A phenylalanine projecting from a strand, with glutamates close by, was the most distinctive residue of the site studied on bacterial dUTP diphosphatase.

The target sequence was: MNDPIRITVEEPWLVPARQYPGDAGADLKAKEIAFIEPGECEVVGTGVAIAIPYGYAGLVFPRSGLATKEGLRLANCVGVIDHQYRDEIKVPLYNDSGQTRAVSRGERVAQLVILPIELPEFPVVDSLPPTDRGKGGFGSTGV

The 63-residue minibinder began as: GKVVMDEDLAVERVDEKIGYASEEEVKNAIEEFARKLGDEDVYIDDERDFDIVVNFLIKLMGR

Predicted complex (target, then binder):
Amino acid sequence: MNDPIRITVEEPWLVPARQYPGDAGADLKAKEIAFIEPGECEVVGTGVAIAIPYGYAGLVFPRSGLATKEGLRLANCVGVIDHQYRDEIKVPLYNDSGQTRAVSRGERVAQLVILPIELPEFPVVDSLPPTDRGKGGFGSTGV
Amino acid sequence: GKVVMDEDLAVERVDEKIGYASEEEVKNAIEEFARKLGDEDVYIDDERDFDIVVNFLIKLMGR
Repeated sequence: MNDPIRITVEEPWLVPARQYPGDAGADLKAKEIAFIEPGECEVVGTGVAIAIPYGYAGLVFPRSGLATKEGLRLANCVGVIDHQYRDEIKVPLYNDSGQTRAVSRGERVAQLVILPIELPEFPVVDSLPPTDRGKGGFGSTGV
Repeated sequence: GKVVMDEDLAVERVDEKIGYASEEEVKNAIEEFARKLGDEDVYIDDERDFDIVVNFLIKLMGR
């Protein structure tokens, strides 16, 4: 059983929810109406803050309905919510359509996925170990 | 599409923010906003949303 992750919400209806049991993403909702003009970006507040445990990250992914329906996409492609981040989760929406688009209060604008992460060091080396696919004589012939 | 909001209150709020606005100016801005939305409808019945829309209307009015 996964340990619960604590959140704060500005309103009870802003609680992130999975549409179906077992879904990876919990829906994030716009806390207020927003208008995004063509070719512009608007940062939409979700009214949610989250206490991501150490060794995990929150990833904020687009919803397919947003792109298909509105021509809206996440300006940052994927938002990363770090362990120490305690401010409101915000969703930067870019309007790739030719018309002003509205995001209604309570509309689902992104989805939050919680994933374990690795935190390795990145030592710098002069060259990488070869592989069967790499240059330098390994796997150059499959015979 | 449609912008459904209290238009009389919108006129009052715009006037409070910029010192003067006619009913005609504000109603024209609401109609322009509806046109910019294409086929979308928006319903504004929350105070925070209302203030956001009023600010957008002022922007549309060029004021």

All structures and binding outcomes described here were predicted, and none was measured. In the starting model, binder residues F33, I52, V53 and F56 surrounded that phenylalanine, target F35. Each mutant was compared with the parent sequence, the best design at that point, and its swaps were carried forward only where stated.

## K36→R + D49→Y

The K36→R + D49→Y mutant showed greatly reduced predicted binding and could not be placed reliably. Binder K36 had formed a salt bridge with target E37, while binder D49, in helix 3, had hydrogen-bonded to the backbone of target I33. Arginine preserved the charge, so the bulky tyrosine seemed the likelier cause.

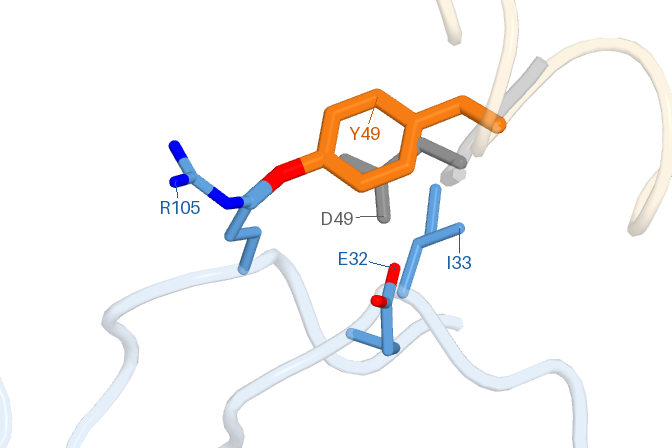
D49→Y with target E32, I33 and R105, showing the old side chain in gray, the new in orange and the target residues in blue. Here and below, any dashes link polar atoms that lie close in one sampled model; the description keeps to bonds found in a majority of the models.

## D49→L + F56→Q

Next came D49→L + F56→Q, which worsened modelled binding severely and left the binding mode uncertain. Leucine could not supply aspartate's side-chain hydrogen bond, and glutamine removed a helix 3 ring that had lain against target F35 and E37. Either loss could have been responsible.

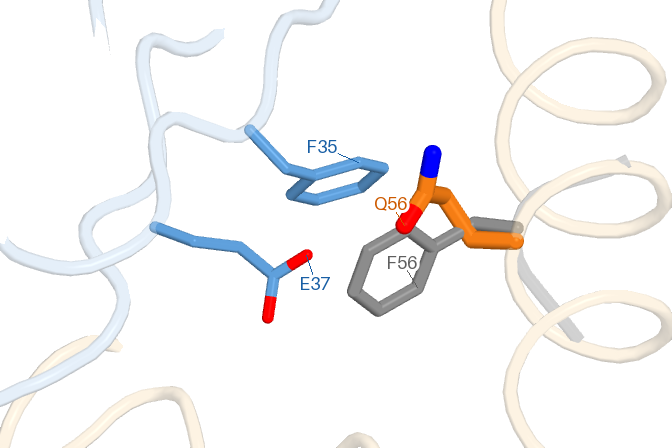
F56→Q, overlaid on the parent's pose, with target F35 and E37.

## R48→Y

Had R48→Y been adopted, the target was predicted to be held more weakly. Binder R48, in helix 3, had formed salt bridges with target E10 and E32, despite the nearby positive charge of target K31. Tyrosine made no lasting contact, suggesting that these glutamates favored a cation.

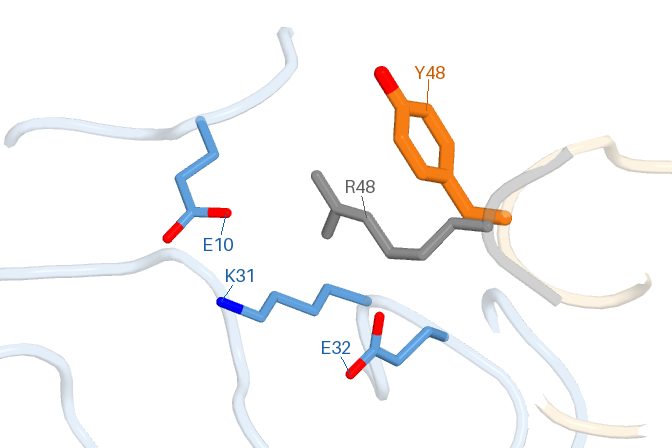
R48→Y with target E10, K31 and E32.

## D46→E + D49→I

D46→E + D49→I appeared to impair computed binding heavily, and no dependable complex emerged. Both binder aspartates had rested against target R105. The loop swap at position 46 conserved the charge, so suspicion fell mainly on isoleucine, whose side chain cannot hydrogen-bond.

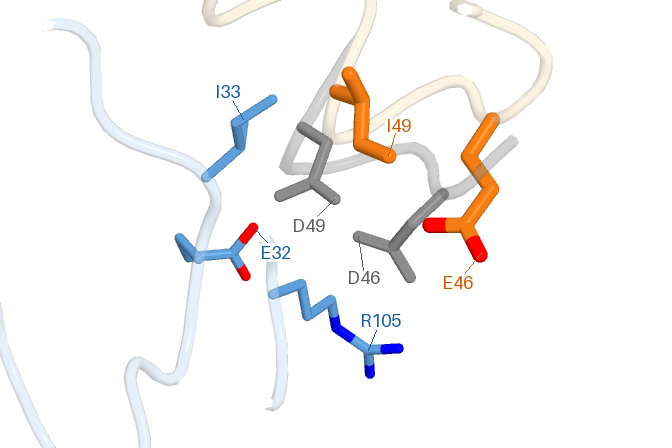
D46→E + D49→I with target E32, I33 and R105.

## K36→R

Against the parent sequence, K36→R likely tied on predicted binding. From helix 2, arginine retained both the salt bridge with target E37 and the backbone-to-backbone hydrogen bond with target T100. This tolerance pointed to D49→Y as the damaging swap in the first mutant.

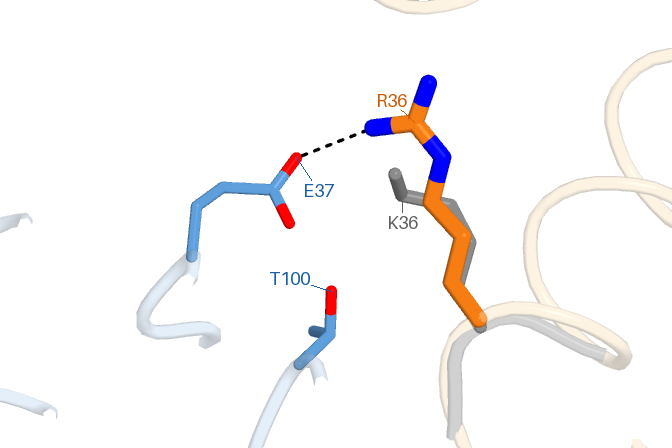
K36→R with target E37 and T100.

## F33→A + D49→N

The F33→A + D49→N mutant showed reduced binding in the prediction, with no trustworthy placement. Alanine removed a helix 2 ring that had touched target F35. Asparagine kept aspartate's shape but gave up its negative charge beside target R105. The two effects could not be separated.

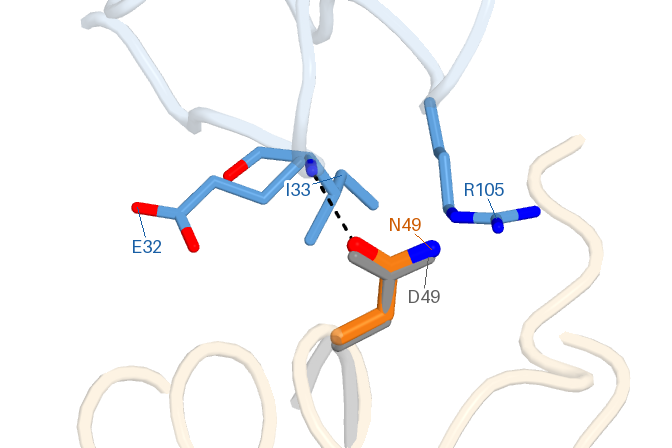
D49→N with target E32, I33 and R105.

## V42→L + V53→T

Next came V42→L + V53→T, which improved modelled binding greatly and became the parent sequence. Binder V42, in strand 2, had only grazed target I33 and A102, whereas leucine packed against target F35 and A102. Threonine, in helix 3, kept valine's contact with target F35, although binder E40 lost its hydrogen bond to the target A102 backbone. Leucine's longer reach was a plausible explanation, but neither swap was tested alone.

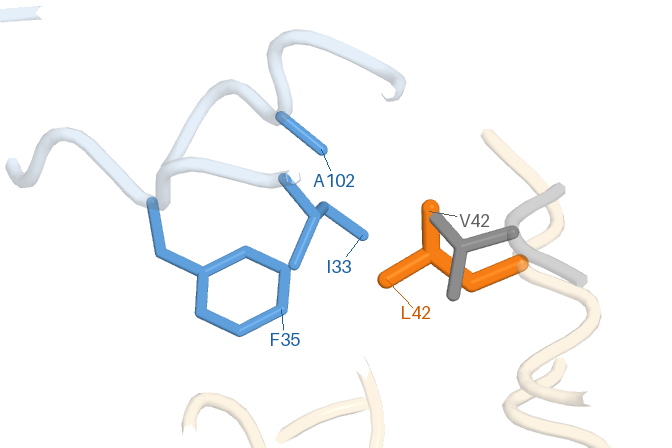
V42→L with target I33, F35 and A102.

## I44→V + F56→D

With I44→V + F56→D, the target was expected to be held far more weakly, and the binder found no convincing position. Binder I44 had only brushed target I33. Aspartate at position 56 removed aromatic packing against target F35 and would probably have been repelled by target E37.

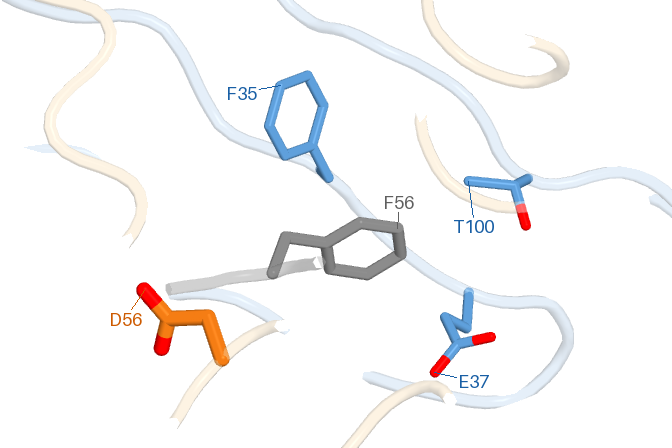
F56→D, overlaid on the parent's pose, with target F35, E37 and T100.

## L37→G + D49→W

L37→G + D49→W appeared to weaken predicted binding sharply, leaving the complex unresolved. Glycine removed the side chain that had met target T100 and may have loosened helix 2. Tryptophan was unlikely to replace binder D49's hydrogen bond, and could not form the salt bridge it made with target R105 in this parent.

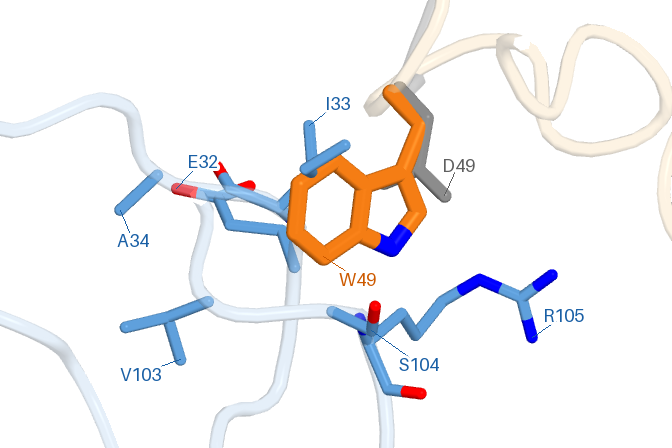
D49→W, overlaid on the parent's pose, with target E32, I33, A34, V103, S104 and R105.

## T53→I + K59→Q

Against the parent sequence, T53→I + K59→Q likely lost on computed binding, and by a wide margin. Isoleucine touched target I33 as well as F35, and binder E40 regained its hydrogen bond. Glutamine, however, gave up lysine's salt bridges with target E37 and E40. Lost attraction or crowding at position 53 could have contributed.

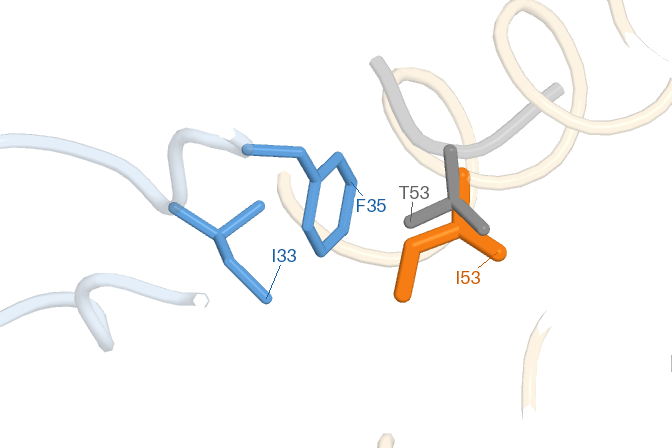
T53→I with target I33 and F35.

## L37→I + I44→V

The L37→I + I44→V mutant showed much poorer predicted binding. Binder L37 had sat against target T100, whereas isoleucine only skimmed target T100 and A102. Position 44 remained marginal to target I33. Branching nearer the backbone may have suited helix 2 poorly, although I44→V, also present in an earlier large loss, could not be excluded.

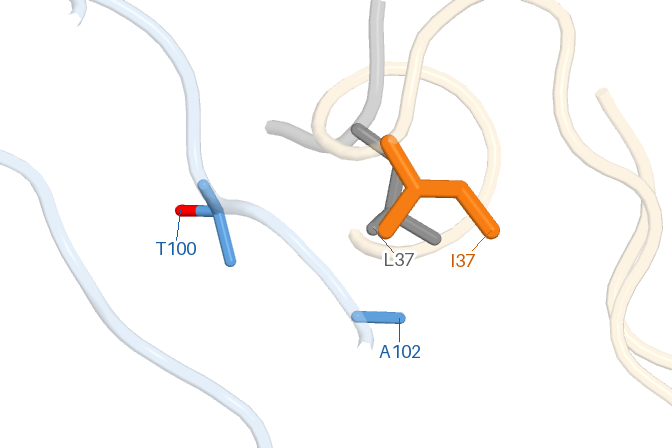
L37→I with target T100 and A102.

## F33→L + K59→L

Next came F33→L + K59→L, which left modelled binding about the same. Binder L33 still met target F35, while binder L59 made no persistent contact. The lysine's salt bridges therefore seemed dispensable here, perhaps offset by new packing from binder K36 and L42. Their loss alone was thus a doubtful explanation for T53→I + K59→Q.

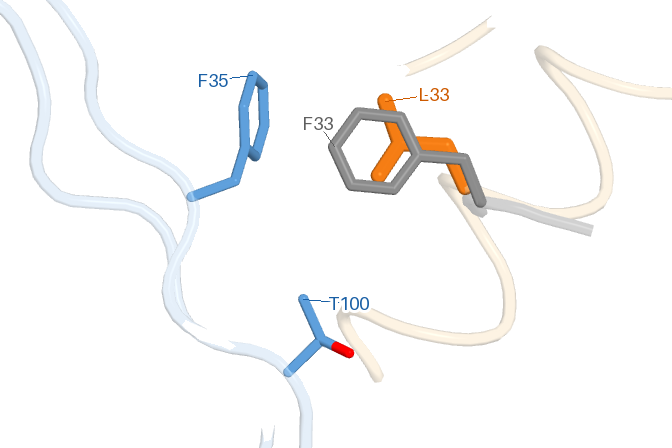
F33→L with target F35 and T100.

## D45→E + R48→K

Had D45→E + R48→K been adopted, the target was predicted to be held about equally tightly. Binder loop position 45 engaged the target with neither residue. Lysine still lay against target E32 but lacked arginine's salt bridge. Set beside R48→Y, this suggested that a flexible cation sufficed.

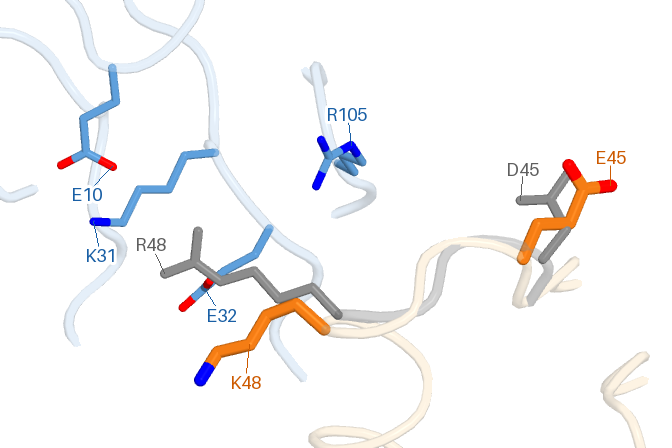
D45→E + R48→K with target E10, K31, E32 and R105.

## R48→Y + D49→W

R48→Y + D49→W appeared to impair computed binding severely, and no reliable arrangement was found. Two large aromatics replaced the charged partners of target E32 and R105. The loss exceeded that from R48→Y alone, albeit in a different parent, which again implicated binder position 49.

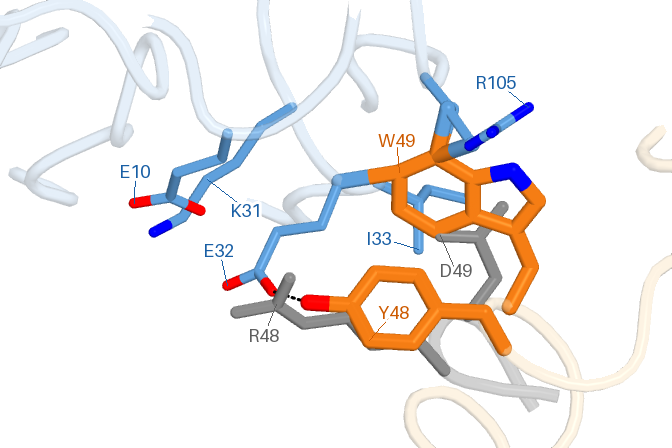
R48→Y + D49→W with target E10, K31, E32, I33 and R105.

## D46→H

Against the parent sequence, D46→H likely won on predicted binding, and it was carried forward. This binder loop residue exchanged a salt bridge with target R105 for a hydrogen bond while staying packed against it. Histidine's flat, polar ring may have fitted the arginine better than a second carboxylate alongside binder D49.

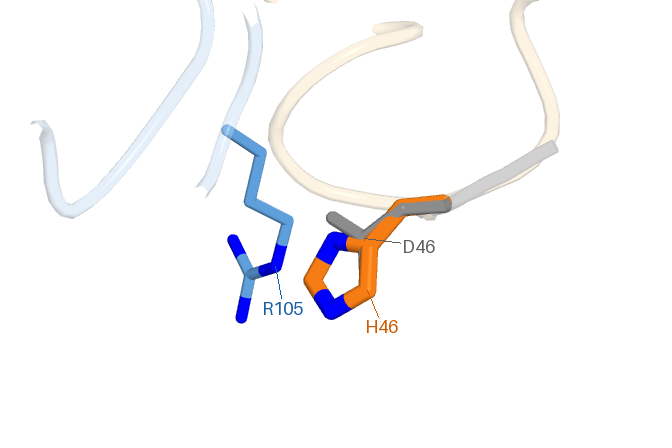
D46→H with target R105.

## F33→I + E40→Q

The F33→I + E40→Q mutant showed improved modelled binding and became the parent sequence. Binder E40, in a loop, had sat near the like charge of target E70. Neutral glutamine lay against target A102 and hydrogen-bonded to its backbone, while binder L37 and L42 gained contacts with target R101 and I33, respectively. Because the new isoleucine scarcely reached target F35, glutamine offered the readier explanation, though it was never isolated.

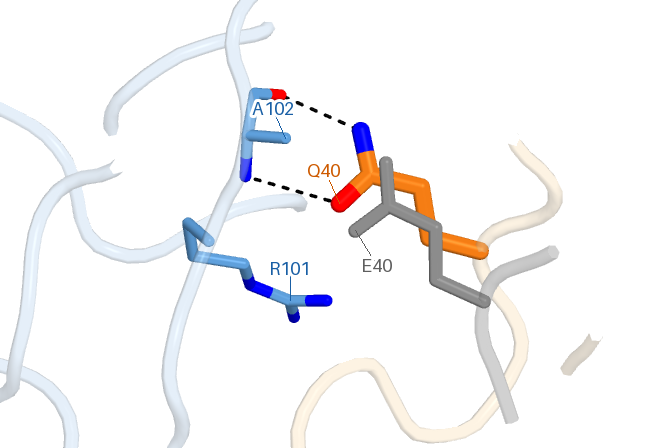
E40→Q with target R101 and A102.

## I52→T + F56→E

Next came I52→T + F56→E, which worsened predicted binding greatly. Binder I52 had spanned target E32, I33 and F35, of which threonine retained only I33. Glutamate still touched target F35 but brought a negative charge close to target E37. A new salt bridge between binder D39 and target R101 evidently did not compensate.

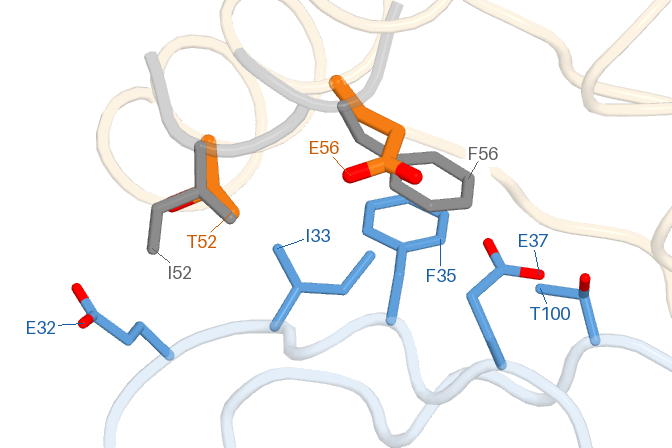
I52→T + F56→E with target E32, I33, F35, E37 and T100.

## The resulting design

The best design carried F33→I + E40→Q + V42→L + D46→H + V53→T. It was predicted to bind far better than the start, through a confidently modelled interface.

Its sequence was: GKVVMDEDLAVERVDEKIGYASEEEVKNAIEEIARKLGDQDLYIDHERDFDITVNFLIKLMGR

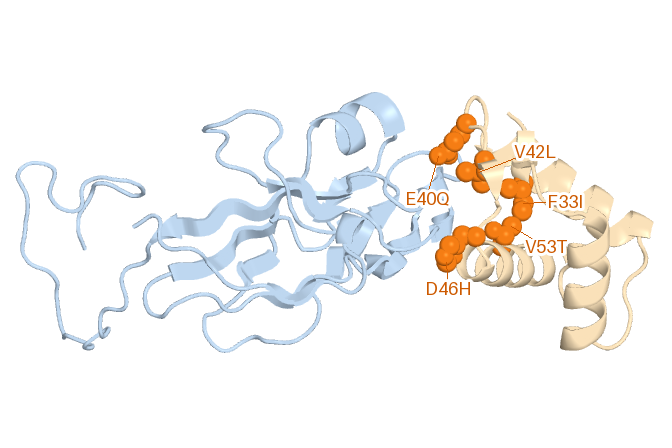
The final complex, with the target in pale blue, the binder in pale orange and the side chains that differed from the start as orange spheres.

The predictions favored a hydrophobic cover for target I33 and F35, supplied by binder L42, I52 and F56, with the small T53 alongside. At its edge, they favored binder L37 against target T100 and R101, and a neutral hydrogen-bonding side chain, binder Q40, at the target A102 backbone. Around target E32, I33 and R105, the preferred binder residues were histidine at 46, arginine or lysine at 48, and aspartate at 49, which hydrogen-bonded to the target backbone. Binder positions 33, 36, 45 and 59 each tolerated some change.

Most swaps came in pairs, so individual assignments remained inferences. With that caution, the predictions argued against replacing binder D49, since every mutant that did so lost ground. They also disfavored polar or acidic residues at binder position 56, threonine at 52, tyrosine at 48, glycine or isoleucine at 37, and possibly valine at 44 and isoleucine at 53.